# Design review: a nanobody against a peptidyl-prolyl cis-trans isomerase

Target isomerase: MPKGKQAPAKGAKASTKTTKDNKEEKQKGCTKIKVRHILCEKQSKILEALAKLEEGKPFSQVATEYSEDKANQGGSLGWVIRGQMCGAFQDVAFNAPVGKYTQPFKTPFGYHIVLVEERK

Starting nanobody: ELQLVESGGGLVQAGGSLTVSCAASGRGFSEYTLGWSRQAPGKERELVAGIYRKGRTAYADTVKGRFTISRDNAKNTLYLQMNSLKPEDTAMYYCAASDSKSGFFPEAYWGQGTQVTVSG

Co-folded model of the target and the binder:
Amino acid sequence: MPKGKQAPAKGAKASTKTTKDNKEEKQKGCTKIKVRHILCEKQSKILEALAKLEEGKPFSQVATEYSEDKANQGGSLGWVIRGQMCGAFQDVAFNAPVGKYTQPFKTPFGYHIVLVEERK
Amino acid sequence: ELQLVESGGGLVQAGGSLTVSCAASGRGFSEYTLGWSRQAPGKERELVAGIYRKGRTAYADTVKGRFTISRDNAKNTLYLQMNSLKPEDTAMYYCAASDSKSGFFPEAYWGQGTQVTVSG
């Protein structure tokens, strides 16, 4: 059972990038990311998926085999924008580097691994 | 397309209960995963409860045991029963519908929200 831990601090929202004076750039640019995910209700299953990724199997193939969401689309969620998602999924996905899958993380719907394919 | 309208918000004293509702219009209600998110002033929106089309539910730890999500496919309506309310539950509550099994991603439909205020 996960314990809500709260790292709202990551929300170090202040640190999320107010480093510049261009306050509106991020909002005006409406940063978009193109993402895939693997979702599993059980931790043991997401860890099996992670092991396949670590063996070098393509993300979309692993998602087709393991994901409990969007499996027949290789886990694709399409283009996502900030502000329409909440919680750990958004924090992890918008801070993840392009081209690398994340470590597993939990949401109320289960365990996810995310791959950001593109950023605009 | 699916349109969502929330209702039932209001002012309630701490320790009290309130049910908010979300009426959907359009086709396919029974095929969507549905959920409730909330946004308190100055905070990021967070998903608090979800219910799959087959009825499985998930809750954020902060509301587990106090909130109950349910759906009535015959009436195209989603409900959130909130018991043992705390001032920290004060927020705008939004309903959402998604064809994802697990969450509310950028292709989800969202309502305009209903305000819940808990005075203590």

The site combined target strands, carrying H37, L77, W79 and V80, with several loops and the helical residue F89. In the starting binder, F105 and P106 of CDR3 covered the strand residues, while L47, Y52, A58, S102 and F104 gathered around target F109. Binder R56 and D99 formed salt bridges with target E41 and K70, respectively, and binder residues 100 to 102 hydrogen-bonded to target D69. Numbering is sequential along each chain and follows no antibody scheme.

Every structure and binding outcome here was computed rather than measured.

## T to V at position 57 and F to V at position 104

Changing T to V at position 57 in CDR2 and F to V at position 104 in CDR3 gave a better predicted binder. Position 57 made no lasting contact either way. The pose shifted, and whereas F104 had rested on target F109, V104 met target L77, M85 and F89. Binder F105 left target L77 and F89 and hydrogen-bonded through its backbone to target Q84, while binder S37 bonded to the backbone of target G83.

Valine plausibly suited this hydrophobic patch, but neither mutation was tested alone. Both entered the parent sequence, the best design so far and the basis for the next comparison.

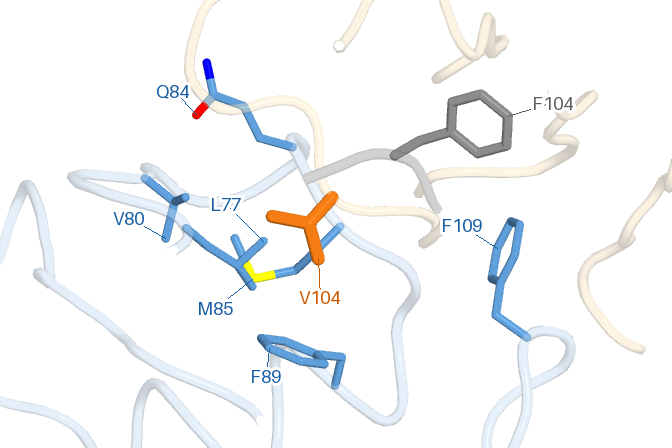
F to V at position 104, with the old side chain gray, the new one orange and target residues, including L77, M85, F89 and F109, blue. The close-ups each come from a single predicted structure, whose polar contacts are dashed; the text counts only contacts that most of the models share.

## K to R at position 101

The predicted consequence of K to R at position 101 was a gain in binding. This CDR3 residue kept its hold on target D69 and traded a hydrogen bond to the backbone of target E68 for salt bridges with target E41 and E68 and contact with target L39. Arginine's broad charged group may have suited these acidic loops. The mutation was carried forward.

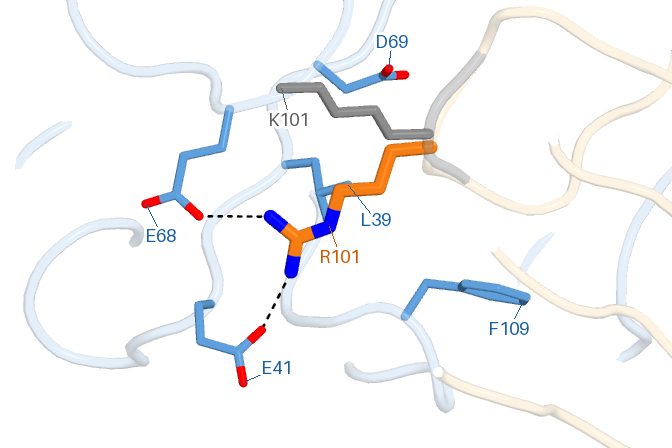
K to R at position 101, with target L39, E41, E68 and D69.

## P to F at position 106

The modelling estimated that P to F at position 106 greatly diminished binding. Proline, in CDR3, had grazed target L77, W79 and Q84, and phenylalanine grazed only Q84. The large ring apparently found nowhere to settle, and proline stayed.

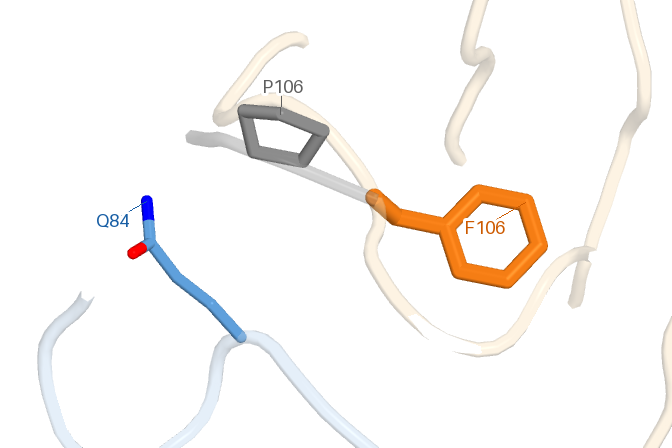
P to F at position 106 beside target Q84, with the old binder overlaid on the new pose.

## E to D at position 107

With E to D at position 107, the binder was expected to hold the target less strongly. Glutamate had brushed target I81 and Q84 from CDR3, whereas aspartate, perhaps too short, made no persistent contact. The parent sequence was unchanged.

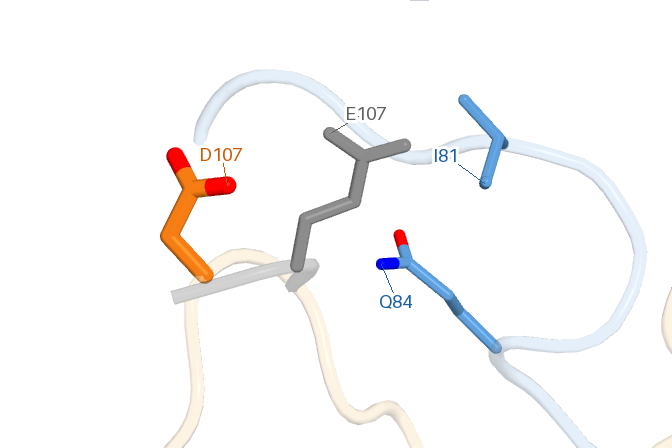
E to D at position 107, with target I81 and Q84.

## G to V at position 103

Incorporating G to V at position 103 sharply reduced predicted affinity. Glycine had lain lightly against target Q84, M85, C86 and F109, and the mutant could not be placed reliably. CDR3 may have needed glycine's small size or backbone freedom here, and it was retained.

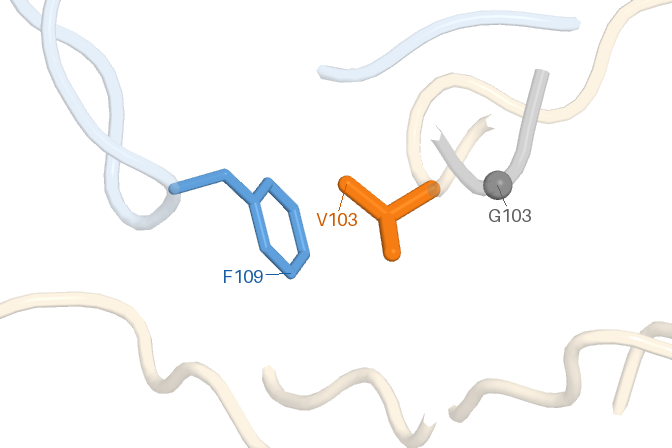
G to V at position 103, with target F109.

## F to D at position 105

Changing F to D at position 105 gave a far worse predicted binder and was not kept. F105 had shared a main-chain hydrogen bond with target Q84, and the mutant had no dependable pose. Aspartate could in principle make that bond too, so the ring may have supported the shape of CDR3.

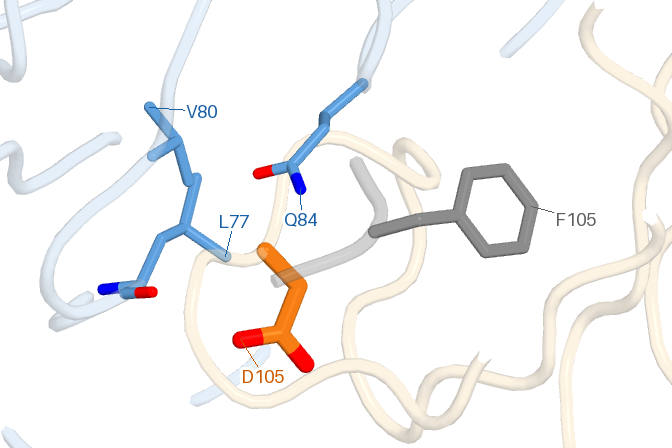
F to D at position 105, overlaid on the parent pose, with target L77, V80 and Q84.

## E to G at position 107

For E to G at position 107, the computed result was a large loss of binding. The faint contacts with target I81 and Q84 vanished. Binder R56 lost a hydrogen bond to the backbone of target P108, although it gained contact with target E41, as binder R101 did with target E68. Glycine may have loosened the loop, and glutamate stayed.

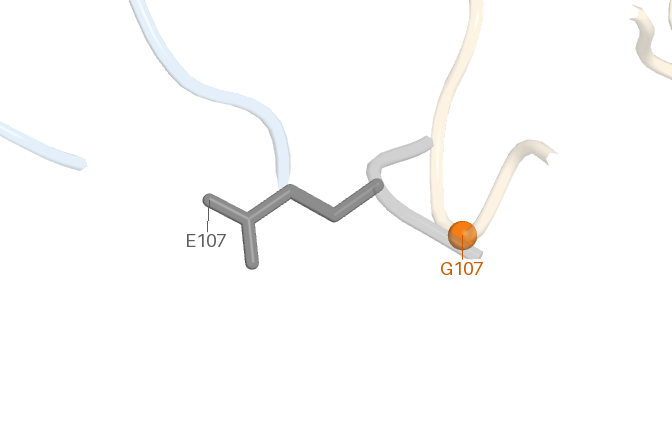
E to G at position 107, with the old binder overlaid on the new pose and no target residue near enough to draw.

## S to T at position 102

By the model's estimate, S to T at position 102 greatly weakened binding. Serine, in CDR3, had skimmed target H37, L39, D69, L77, F109 and H112, while threonine pressed against H37, L39 and F109. Binder E107 gained bonds to target K32 and Q84, and binder R56 lost its bond to target P108. The extra methyl group may have crowded a tight space. The mutant was dropped.

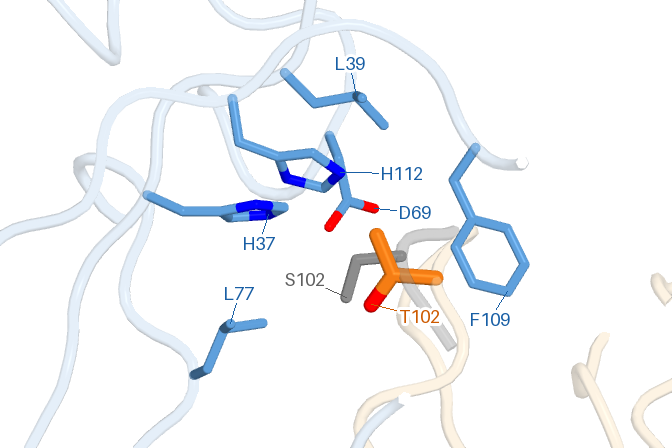
S to T at position 102, with target H37, L39, F109 and H112.

## F to P at position 105

Carrying F to P at position 105, the nanobody was predicted to bind far less strongly. No reliable pose emerged. Proline lacks a backbone amide hydrogen and restricts the main chain, which may have disrupted the bond to target Q84. As with aspartate, losing the aromatic ring could also have mattered. F105 remained.

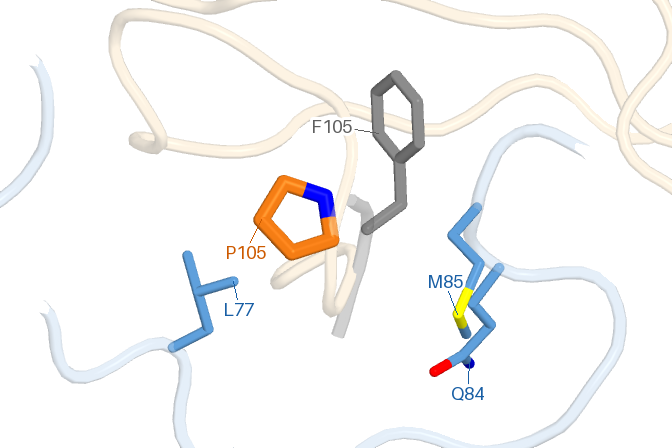
F to P at position 105, overlaid on the parent pose, with target L77, Q84 and M85.

## Y to F at position 52

Introducing Y to F at position 52 reduced modelled affinity, so tyrosine stayed. Both rings lay against target F109 from CDR2, and the contacts did not explain the cost of removing the hydroxyl.

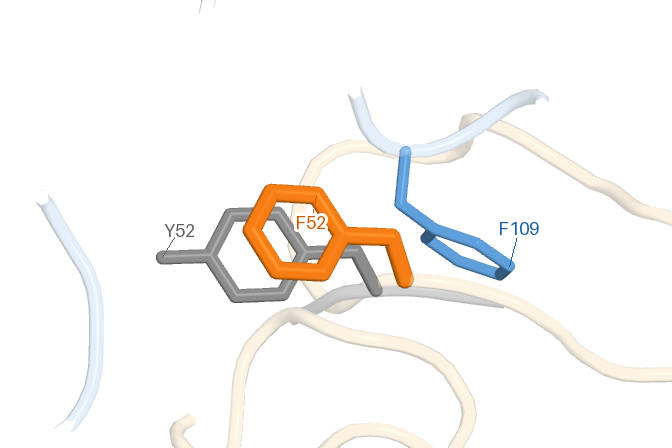
Y to F at position 52, with target F109.

## Y to D at position 52

Changing Y to D at position 52 gave a better predicted binder, which became the parent sequence. Aspartate still met target F109, and binder K54 gained a salt bridge with target E41. The hydrogen bonds from binder S37 and R56 to target G83 and P108 were lost. Taken with the phenylalanine result, this suggested that a polar tip mattered more here than a ring.

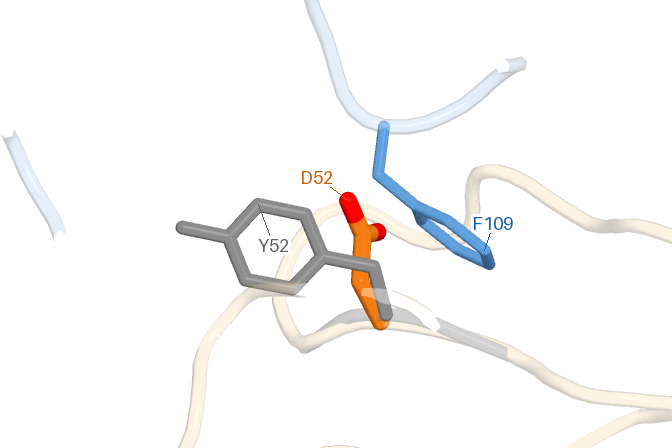
Y to D at position 52 beside target F109, with the old binder overlaid on the new pose.

## R to K at position 56 and S to T at position 102

Together, R to K at position 56 and S to T at position 102 brought a large predicted loss of binding. In CDR2, lysine kept contact with target F109 but lost arginine's salt bridge to target E41. Threonine pressed on target H37 and H112, which serine had only skimmed. Threonine alone had already been costly, so lysine's share was unclear. Neither was kept.

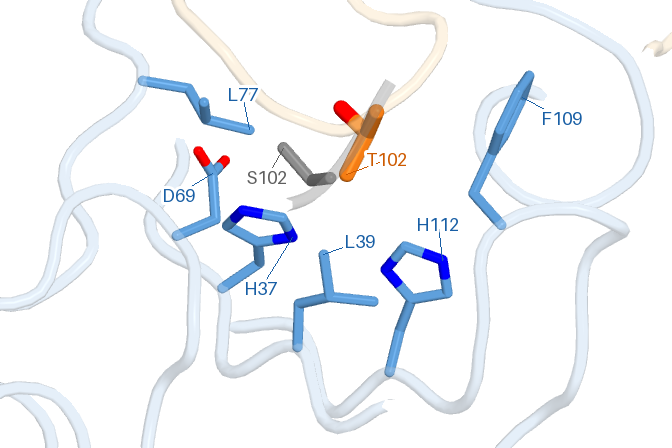
S to T at position 102 in the double mutant, with target H37, L39, F109 and H112.

## A to D at position 58

The calculation indicated that A to D at position 58 boosted binding. This CDR2 residue stayed against target P108 and F109 and added target C86. No salt bridge appeared, so the benefit may have come from longer reach. D58 joined the parent sequence.

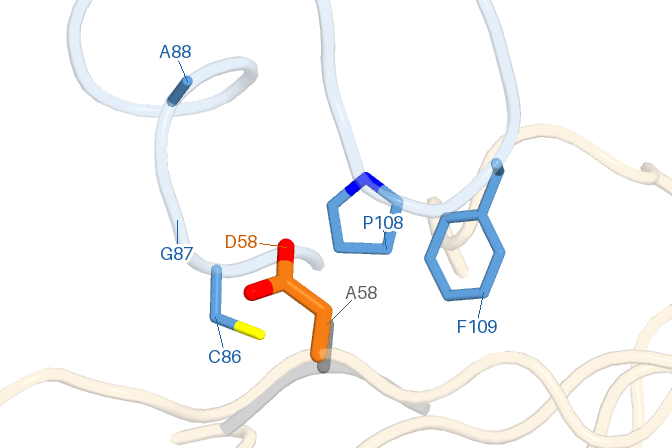
A to D at position 58, with target C86, P108 and F109.

## D to N at position 99 and V to I at position 104

With D to N at position 99 and V to I at position 104, binding was expected to be weaker. Neutral asparagine reduced the CDR3 salt bridge with target K70 to a glancing contact. Isoleucine kept target M85 and F89 but lost L77, and binder P106 lost a backbone hydrogen bond to target Q84. Either mutation could have been responsible, and both were discarded.

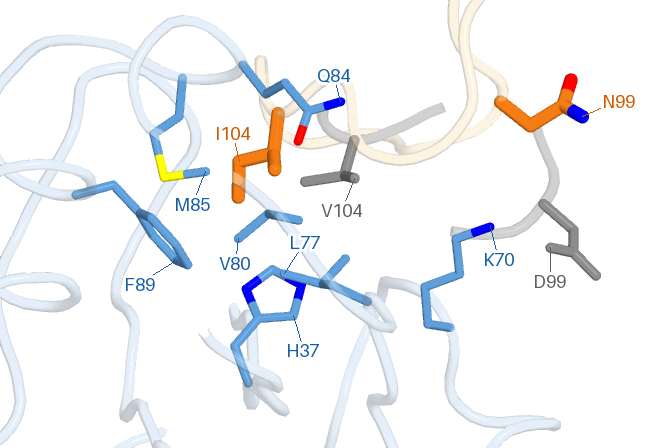
D to N at position 99 and V to I at position 104, with target K70, L77, M85 and F89.

## R to L at position 101

Incorporating R to L at position 101 left predicted affinity about the same, and arginine stayed. Leucine lost the hydrogen bond to the backbone of target E68 but still lay against target D69 and bonded to it through the main chain. Arginine's earlier salt bridges were absent in this parent sequence, which may explain why its charge was dispensable.

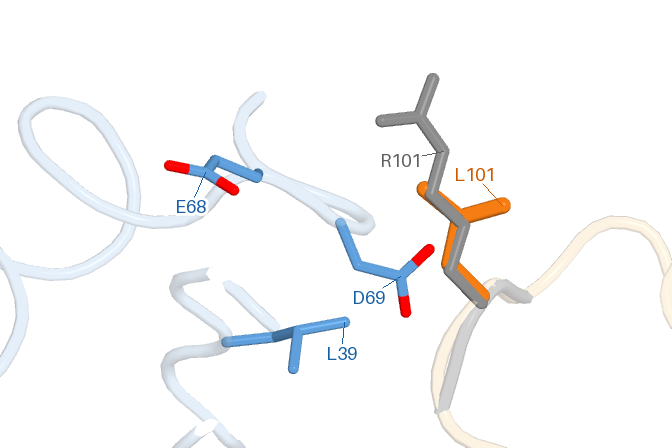
R to L at position 101 near target L39, E68 and D69, with the old binder overlaid on the new pose.

## P to R at position 106

Changing P to R at position 106 gave a better predicted binder and was kept. In this parent sequence, proline had contacted target V80 and bonded through its backbone to target Q84. Arginine lay along target G78 and V80 and hydrogen-bonded to the backbone of target W79. The pose shifted, bringing binder R56 against target P108 and taking binder V104 off target L77. A flexible chain with a polar end could apparently use this strand as phenylalanine could not.

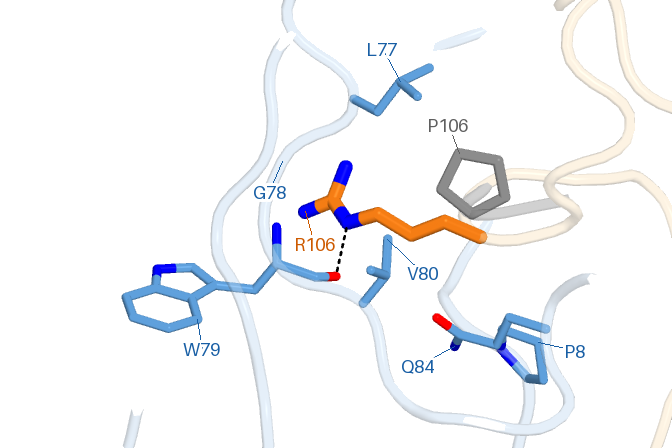
P to R at position 106 near target G78, W79, V80 and Q84, with the old binder overlaid on the new pose.

## The resulting design

Best sequence overall: ELQLVESGGGLVQAGGSLTVSCAASGRGFSEYTLGWSRQAPGKERELVAGIDRKGRVDYADTVKGRFTISRDNAKNTLYLQMNSLKPEDTAMYYCAASDSRSGVFREAYWGQGTQVTVSG

This binder carried D52, V57, D58, R101, V104 and R106. It was predicted to bind far better than the start, with a confidently modelled interface.

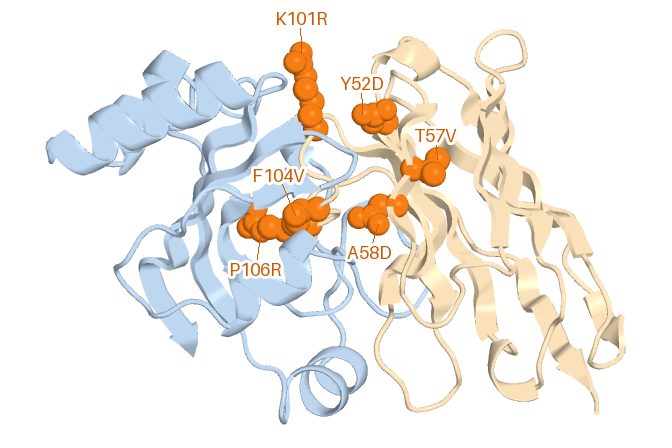
The final complex, with the target pale blue, the binder pale orange and side chains that differ from the start as orange spheres.

## What this target wants from a binder

In CDR3, the predictions favored a compact hydrophobic residue at 104 against target M85 and F89, although valine was never tested alone. They also favored phenylalanine at 105, with its backbone bonded to target Q84, and arginine at 106, reaching the backbone of target W79. Position 101 did better with arginine than lysine and later tolerated leucine, with all three holding target D69.

In CDR2, they favored aspartate at 52 and 58, beside target F109. The best design also had salt bridges from binder K54 and R56 to target E41 and from binder D99 to target K70, though their separate worth was not established.

The predictions argued against enlarging binder S102 or G103, shortening binder E107, placing aspartate or proline at 105, and placing phenylalanine at 52 or 106.